# Designing a nanobody against a bacterial NYN domain-containing protein

The target is a bacterial NYN domain-containing protein: MAEKRTRLRRDKGVVRSRRRGMRRRAAIFVDGTNLYFIQKNFLNAKIDIVKFVNYFKQFYDIYNTFFYLAYKEEDEKQERFFKLLAFSGITVVKKPVKQLKDGSLKGDVDVDIAIDMLLTKDNYDTAILCSGDSDFERLVYVLRNFGKEVICVSTKESSSIELVNACDRYIDLKEILPFIKLE

The starting nanobody, numbered sequentially along its chain, is: QLQLVESGGGLVQAGGSLRLSCTASGFGPYMGWFRQGPGKEREFVASIRSSDGSTYYADSVKGRFTISRDNAKNTLYLQMNSLKSEDTAVYYCATDPFPRSSIREASAYEYWGKGTRVTVSS

Predicted complex (target, then binder):
Amino acid sequence: MAEKRTRLRRDKGVVRSRRRGMRRRAAIFVDGTNLYFIQKNFLNAKIDIVKFVNYFKQFYDIYNTFFYLAYKEEDEKQERFFKLLAFSGITVVKKPVKQLKDGSLKGDVDVDIAIDMLLTKDNYDTAILCSGDSDFERLVYVLRNFGKEVICVSTKESSSIELVNACDRYIDLKEILPFIKLE
Amino acid sequence: QLQLVESGGGLVQAGGSLRLSCTASGFGPYMGWFRQGPGKEREFVASIRSSDGSTYYADSVKGRFTISRDNAKNTLYLQMNSLKSEDTAVYYCATDPFPRSSIREASAYEYWGKGTRVTVSS
């Protein structure tokens, strides 16, 4: 294809240049439901979302952090958690789960994540996507065609090879856990 | 800006010891020490993996150098014992947010300090 701007900078052996000492701008998009599943099944540890954001602040100018959660019922602990995140500067995007006629539940936040990643693209150079869902593969290629770097943050067990291959970089949560786990 | 600042370099006699420090505003999952001698290319010295504390050394420094970190102080150390004239170099600390490629290669690290000079005299 005619232009693969983002991928080529590293592959050509060229030292990555920084624009006049400025850090790259990034935005963080966290699929909270997926992250909860990862914590229980693959990390056996809880992640502190504020520490997670602070880990990336070491390397990027973070424009915004979006935290997405589909919820079944409101409860007092969950609302306190959302308020803590919002107080910490995190944009909480919550969506109620709906029960369909057949008894199944619908409350997927993938569309909301994708829309926000596209609509805010002019505010970042790098998108940090905390999800391993292959449904994001096409979105990643679209963003990269707009010249954006996309980083997948997940675990090997919970990420599709298709998504990892589409992204510019992959970060395994297990490797950064010492910096981000909730004590 | 992420900044890495090395310190502790200086003049030392062969057989002596020196402790280098690298203070950073942040560290990635791997932190490393590299060095560049006069007229030579930058070469790997040591690295440490944050997730399990694993350490890795160039053959030329095994048994003499020890890499460590103090998470509370956000500081990386290189203890250099039994120094030789061949250890004379500018020493650099480095880190990267992406644990991917060989940790022994300089290309694996995006963020570098300015270096601290170590001179070993006989």

All structures and binding effects here are predictions from computer-built interfaces, not measurements.

## Around target F59 and E175

What happens with G28D+P97A? Predicted affinity decreases, so the starting nanobody remains the working design. Binder G28 only grazes target Y55, F59 and F179, while binder P97 rests against F59. The mutant cannot be placed reliably on the target. Aspartate may be unwelcome beside these aromatic rings, and alanine gives up proline's rigidity and part of its nonpolar surface, but the two effects cannot be separated.

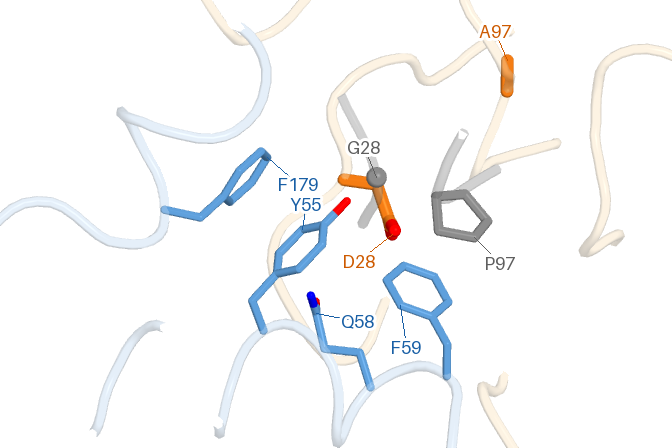
G28D+P97A is laid onto the earlier pose near target Y55, Q58, F59 and F179, with old side chains in gray, new ones in orange and target residues in blue. The close-ups each come from a single predicted structure, whose polar contacts are dashed; the text follows the consensus of the predictions, so the two can differ.

How does S51P fare? It is expected to hurt binding and is dropped. Binder S51 lies against target E175 and forms a hydrogen bond with it, whereas the mutant has no dependable binding arrangement. Proline has neither a hydroxyl nor a backbone NH to offer a carboxylate, and it restricts the shape of the loop. Either could account for the loss.

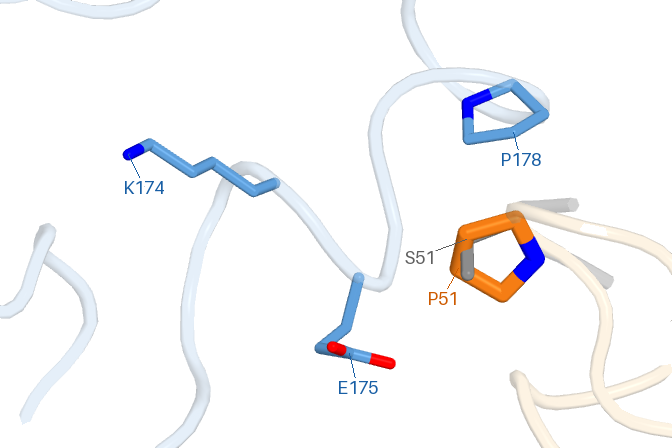
S51P is shown with target K174, E175 and P178.

What does Y111I do? It lowers predicted affinity, and the tyrosine stays. Binder Y111 meets target F59 in two ways, by packing against it and by hydrogen bonding to its backbone. With isoleucine, the position of the binder becomes uncertain. Hydrophobicity alone seems insufficient here, perhaps because a branched aliphatic side chain replaces neither the flat ring nor the hydroxyl.

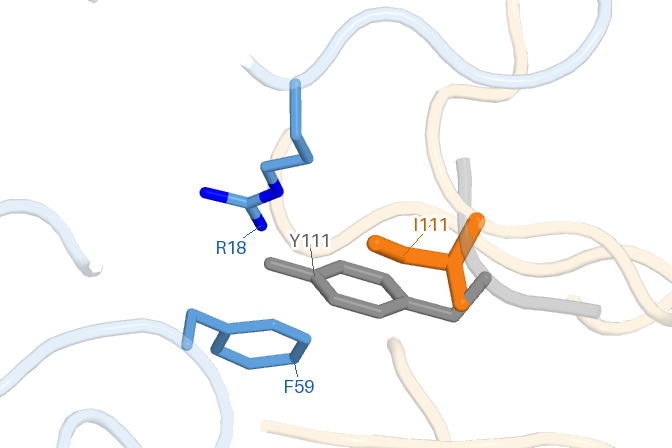
Y111I appears beside target R18 and F59.

## Beside target F179

What is the effect of S50A? Predicted affinity increases, and A50 enters the working design. Binder residue 50 sits against target F179 both before and after the mutation. Removing the hydroxyl leaves a small nonpolar group, which plausibly suits a phenyl ring better. Binder R100 also gains a packing contact with target R169, so the benefit may not be entirely local.

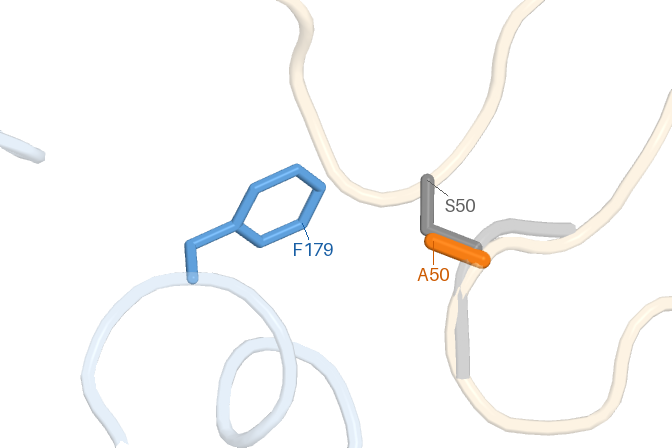
S50A is shown next to target F179.

## The binder's long third loop

Does S102P make a difference? Predicted affinity is essentially unchanged, and the working design keeps S102. Neither serine nor proline at this binder position makes lasting contact with the target. Nearby, binder P99 comes to rest on target E175, while binder R100 loses both its packing against target R169 and its closeness to that like charge. These shifts may offset one another.

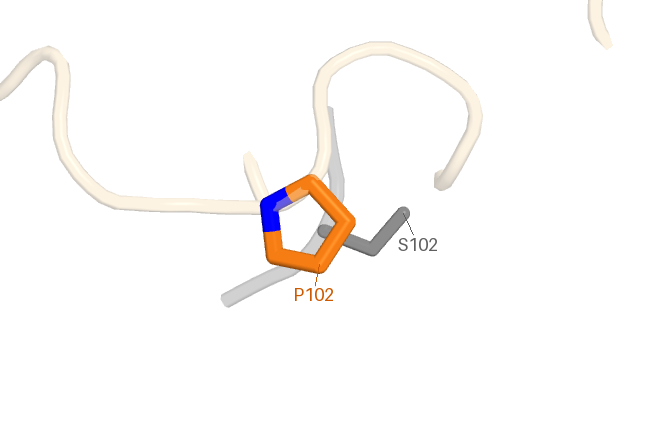
S102P is shown with no target residue near enough to be drawn.

What about F98P+E110L? Predicted affinity decreases sharply, and neither mutation is kept. In the working design, binder F98 lies against target I171 and E175, and binder E110 forms a salt bridge with target R24. The mutant yields no trustworthy model of the complex. It removes an aromatic contact and a charge pair together, and a third consecutive proline may also distort the loop.

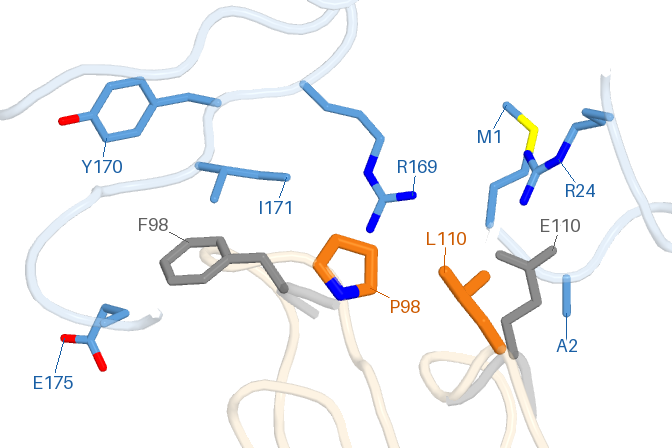
F98P+E110L is overlaid on the earlier pose, with target residues including R24, R169, I171 and E175.

And E110L on its own? It is expected to hurt, so E110 is retained. Leucine cannot form the salt bridge to target R24, and the binder again has no well-defined placement. This suggests that the negative charge matters in its own right. The predicted loss is smaller than for the double mutant, which implies that F98P adds harm there.

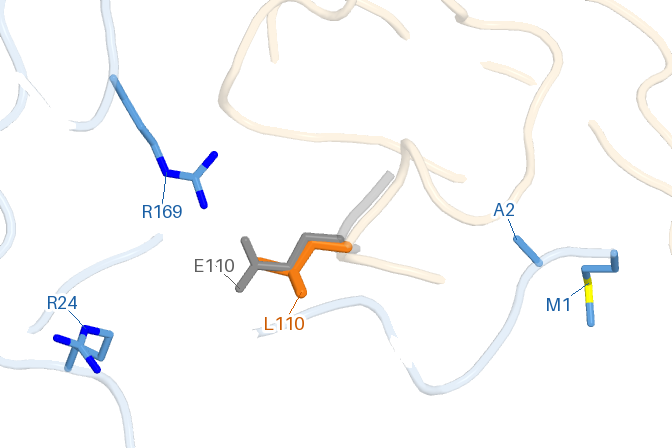
E110L is shown among target M1, A2, R24 and R169.

## Along target Q58, E175 and F179

How does R49Y+A50R turn out? The pair is expected to hurt binding badly and is discarded. Binder R49 makes a salt bridge with target E175, and binder A50 touches target F179. No reliable arrangement emerges for the mutant. Tyrosine removes the positive charge, and an arginine one position along does not appear to make up for it, possibly because it is too large and polar for the spot beside F179. The share due to each mutation is unknown.

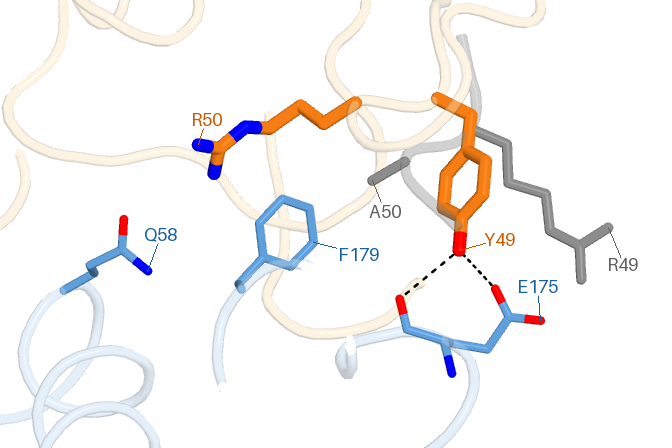
R49Y+A50R is shown with target Q58, E175 and F179.

What follows from F27W? Predicted affinity increases, and the working design now carries W27 as well as A50. Binder residue 27 hydrogen bonds through its backbone to target Q58 with either side chain, so the contacts do not explain the gain. The larger indole ring might fill nearby space or steady the loop, but that is conjecture.

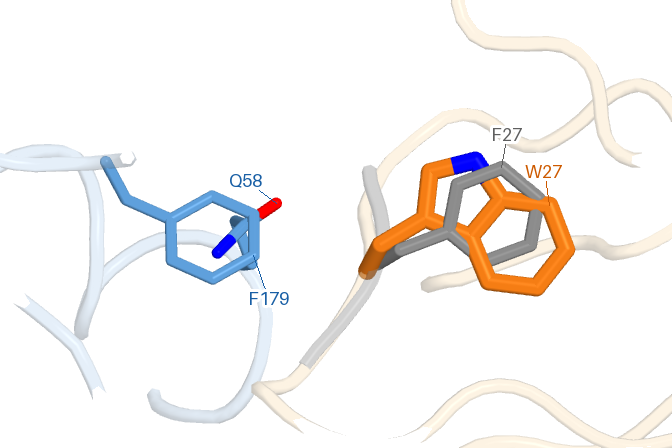
F27W is shown near target Q58 and F179, with the old binder laid onto the new pose.

What does G26E+Y111I do? It brings a large decrease in predicted affinity and is set aside. Binder G26 only brushes target Q58, while Y111 provides packing and a hydrogen bond at target F59. Where the mutant would sit is unclear. Y111I is already unfavorable alone in the starting nanobody, so it probably contributes. Replacing a flexible glycine with glutamate may add to the cost, though G26E is not tested separately.

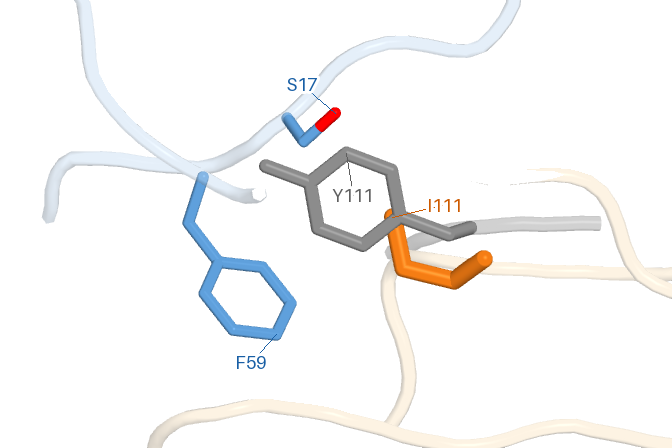
The Y111I mutation is shown with target S17 and F59.

What happens when A50S restores the original serine? Predicted affinity decreases, so alanine stays. Both residues contact target F179, and the mutant also gains a hydrogen bond from binder R100 to the backbone of target D168, which does not rescue it. Alanine is therefore preferred with either F27 or W27 in the binder, supporting the idea that F179 favors a small nonpolar neighbor.

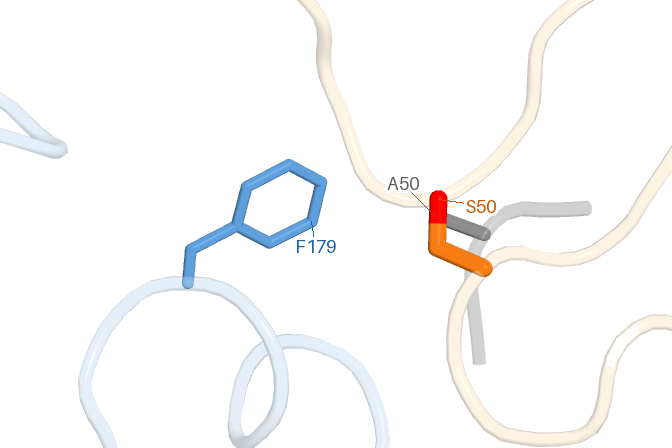
A50S appears beside target F179.

How does R49A fare? It is expected to hurt, and the arginine is kept. The salt bridge from binder R49 to target E175 disappears, and alanine makes no persistent contact in its place. Binder S51 also loses its hydrogen bond to E175. The arginine may thus do two jobs, pairing with the glutamate and holding it where the serine can reach it.

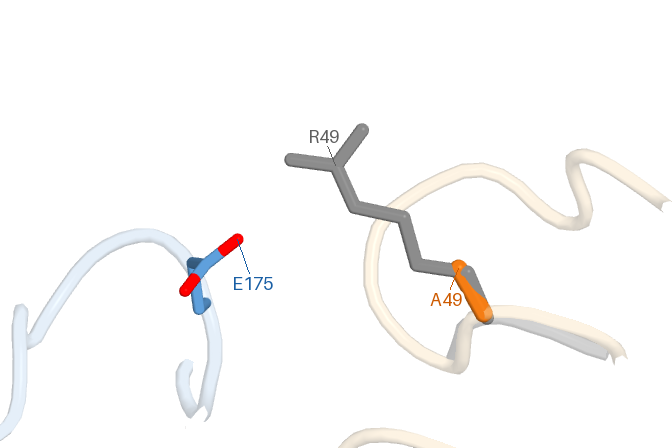
R49A is shown with target E175.

What is the effect of W27Y? Predicted affinity decreases steeply, leaving W27 in the working design. Binder Y27 keeps the backbone hydrogen bond to target Q58 and even adds packing against target F179, so the contacts do not account for the result. Since both phenylalanine and tryptophan lack tyrosine's hydroxyl, that group might be poorly accommodated. An extra contact is no guarantee of a better design.

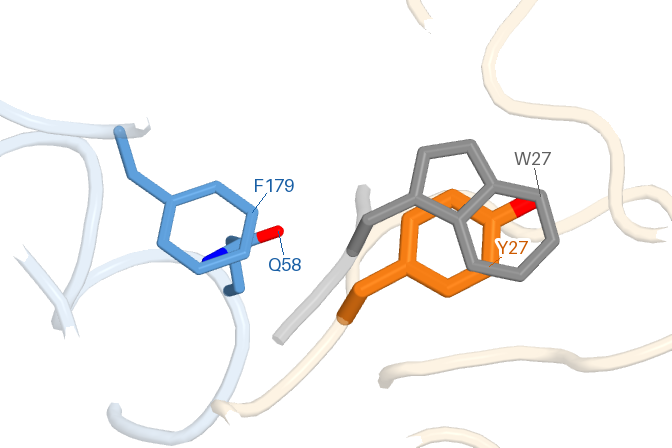
W27Y is shown alongside target Q58 and F179.

## The target strand carrying R169 and I171

What comes of R100E+S101T? The pair is expected to help, and both mutations join the working design. Binder R100 forms a salt bridge with target E149, but it also presses against target R169, bringing two positive charges together. E100 gives up the E149 pairing and forms a salt bridge with R169, while binder P99 gains contact with target I171. Neither S101 nor T101 in the binder touches the target consistently. Turning repulsion into attraction is the likeliest explanation, although no mutant separates it from an effect of threonine on the loop.

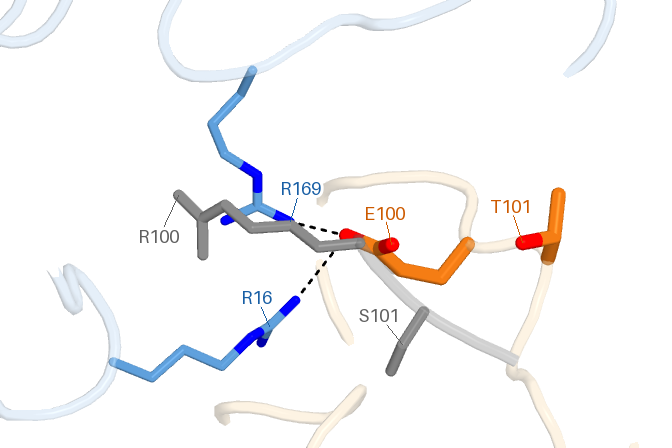
R100E+S101T is shown near target R16 and R169, with the old binder laid onto the new pose.

What does P99L do? Predicted affinity decreases, and the proline remains. Binder P99 nestles against target I171 and E175, whereas leucine, despite its size, holds no stable contact. The binder shifts on the target, and its E100 loses the salt bridge to target R169. Proline probably keeps the loop in a shape that serves both its own packing and its neighbor's charge pair.

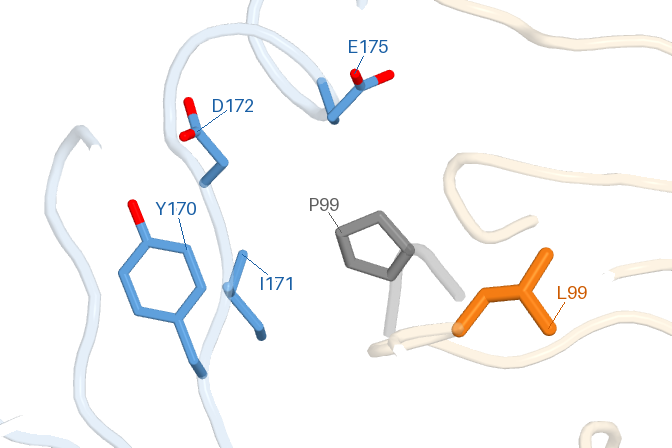
P99L is shown with target Y170, I171, D172 and E175.

## The interface as a whole

The best design carries F27W+S50A+R100E+S101T: QLQLVESGGGLVQAGGSLRLSCTASGWGPYMGWFRQGPGKEREFVASIRASDGSTYYADSVKGRFTISRDNAKNTLYLQMNSLKSEDTAVYYCATDPFPETSIREASAYEYWGKGTRVTVSS

Its predicted binding is far better than that of the starting nanobody, and its interface is modelled with moderate confidence.

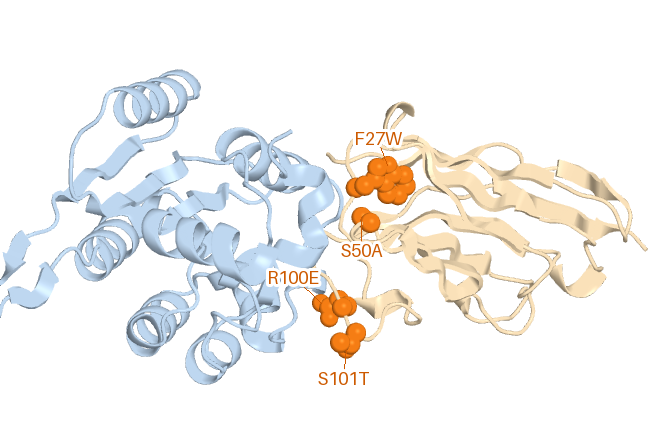
The whole final complex is shown with the target in pale blue, the binder in pale orange and the side chains that differ from the start as orange spheres.

The predictions favor a binder that covers the target's nonpolar side chains with rings and compact hydrophobic groups. Binder L2, P97 and Y111 gather on target F59. Binder F98 lies against target I151, R169 and I171, binder P99 against I171 and E175, and binder P29 against E175 and I176. Target F179 is met by binder W27 and A50, the preferred residues among those tried at these positions. Backbone hydrogen bonds from binder W27 to target Q58 and from binder P97 to target Y55 accompany this packing.

They also favor an opposite charge for the target's charged residues at the site. That means arginine at binder position 49 for target E175, supported by a hydrogen bond from binder S51, and glutamates at binder positions 100 and 110 for target R169 and R24. Binder D96 pairs with target R16 as well, though, like L2 and P29, it is not tested by mutation.

The changes to avoid, by these predictions, are removing the charge at binder position 49 or 110, leaving a positive charge against target R169, and placing a hydroxyl-bearing residue at binder position 27 or 50. Isoleucine is a poor substitute for binder Y111. Proline depends on its setting in the binder: it is worth keeping at 99, makes little difference at 102, and is disfavored at 51 and probably at 98.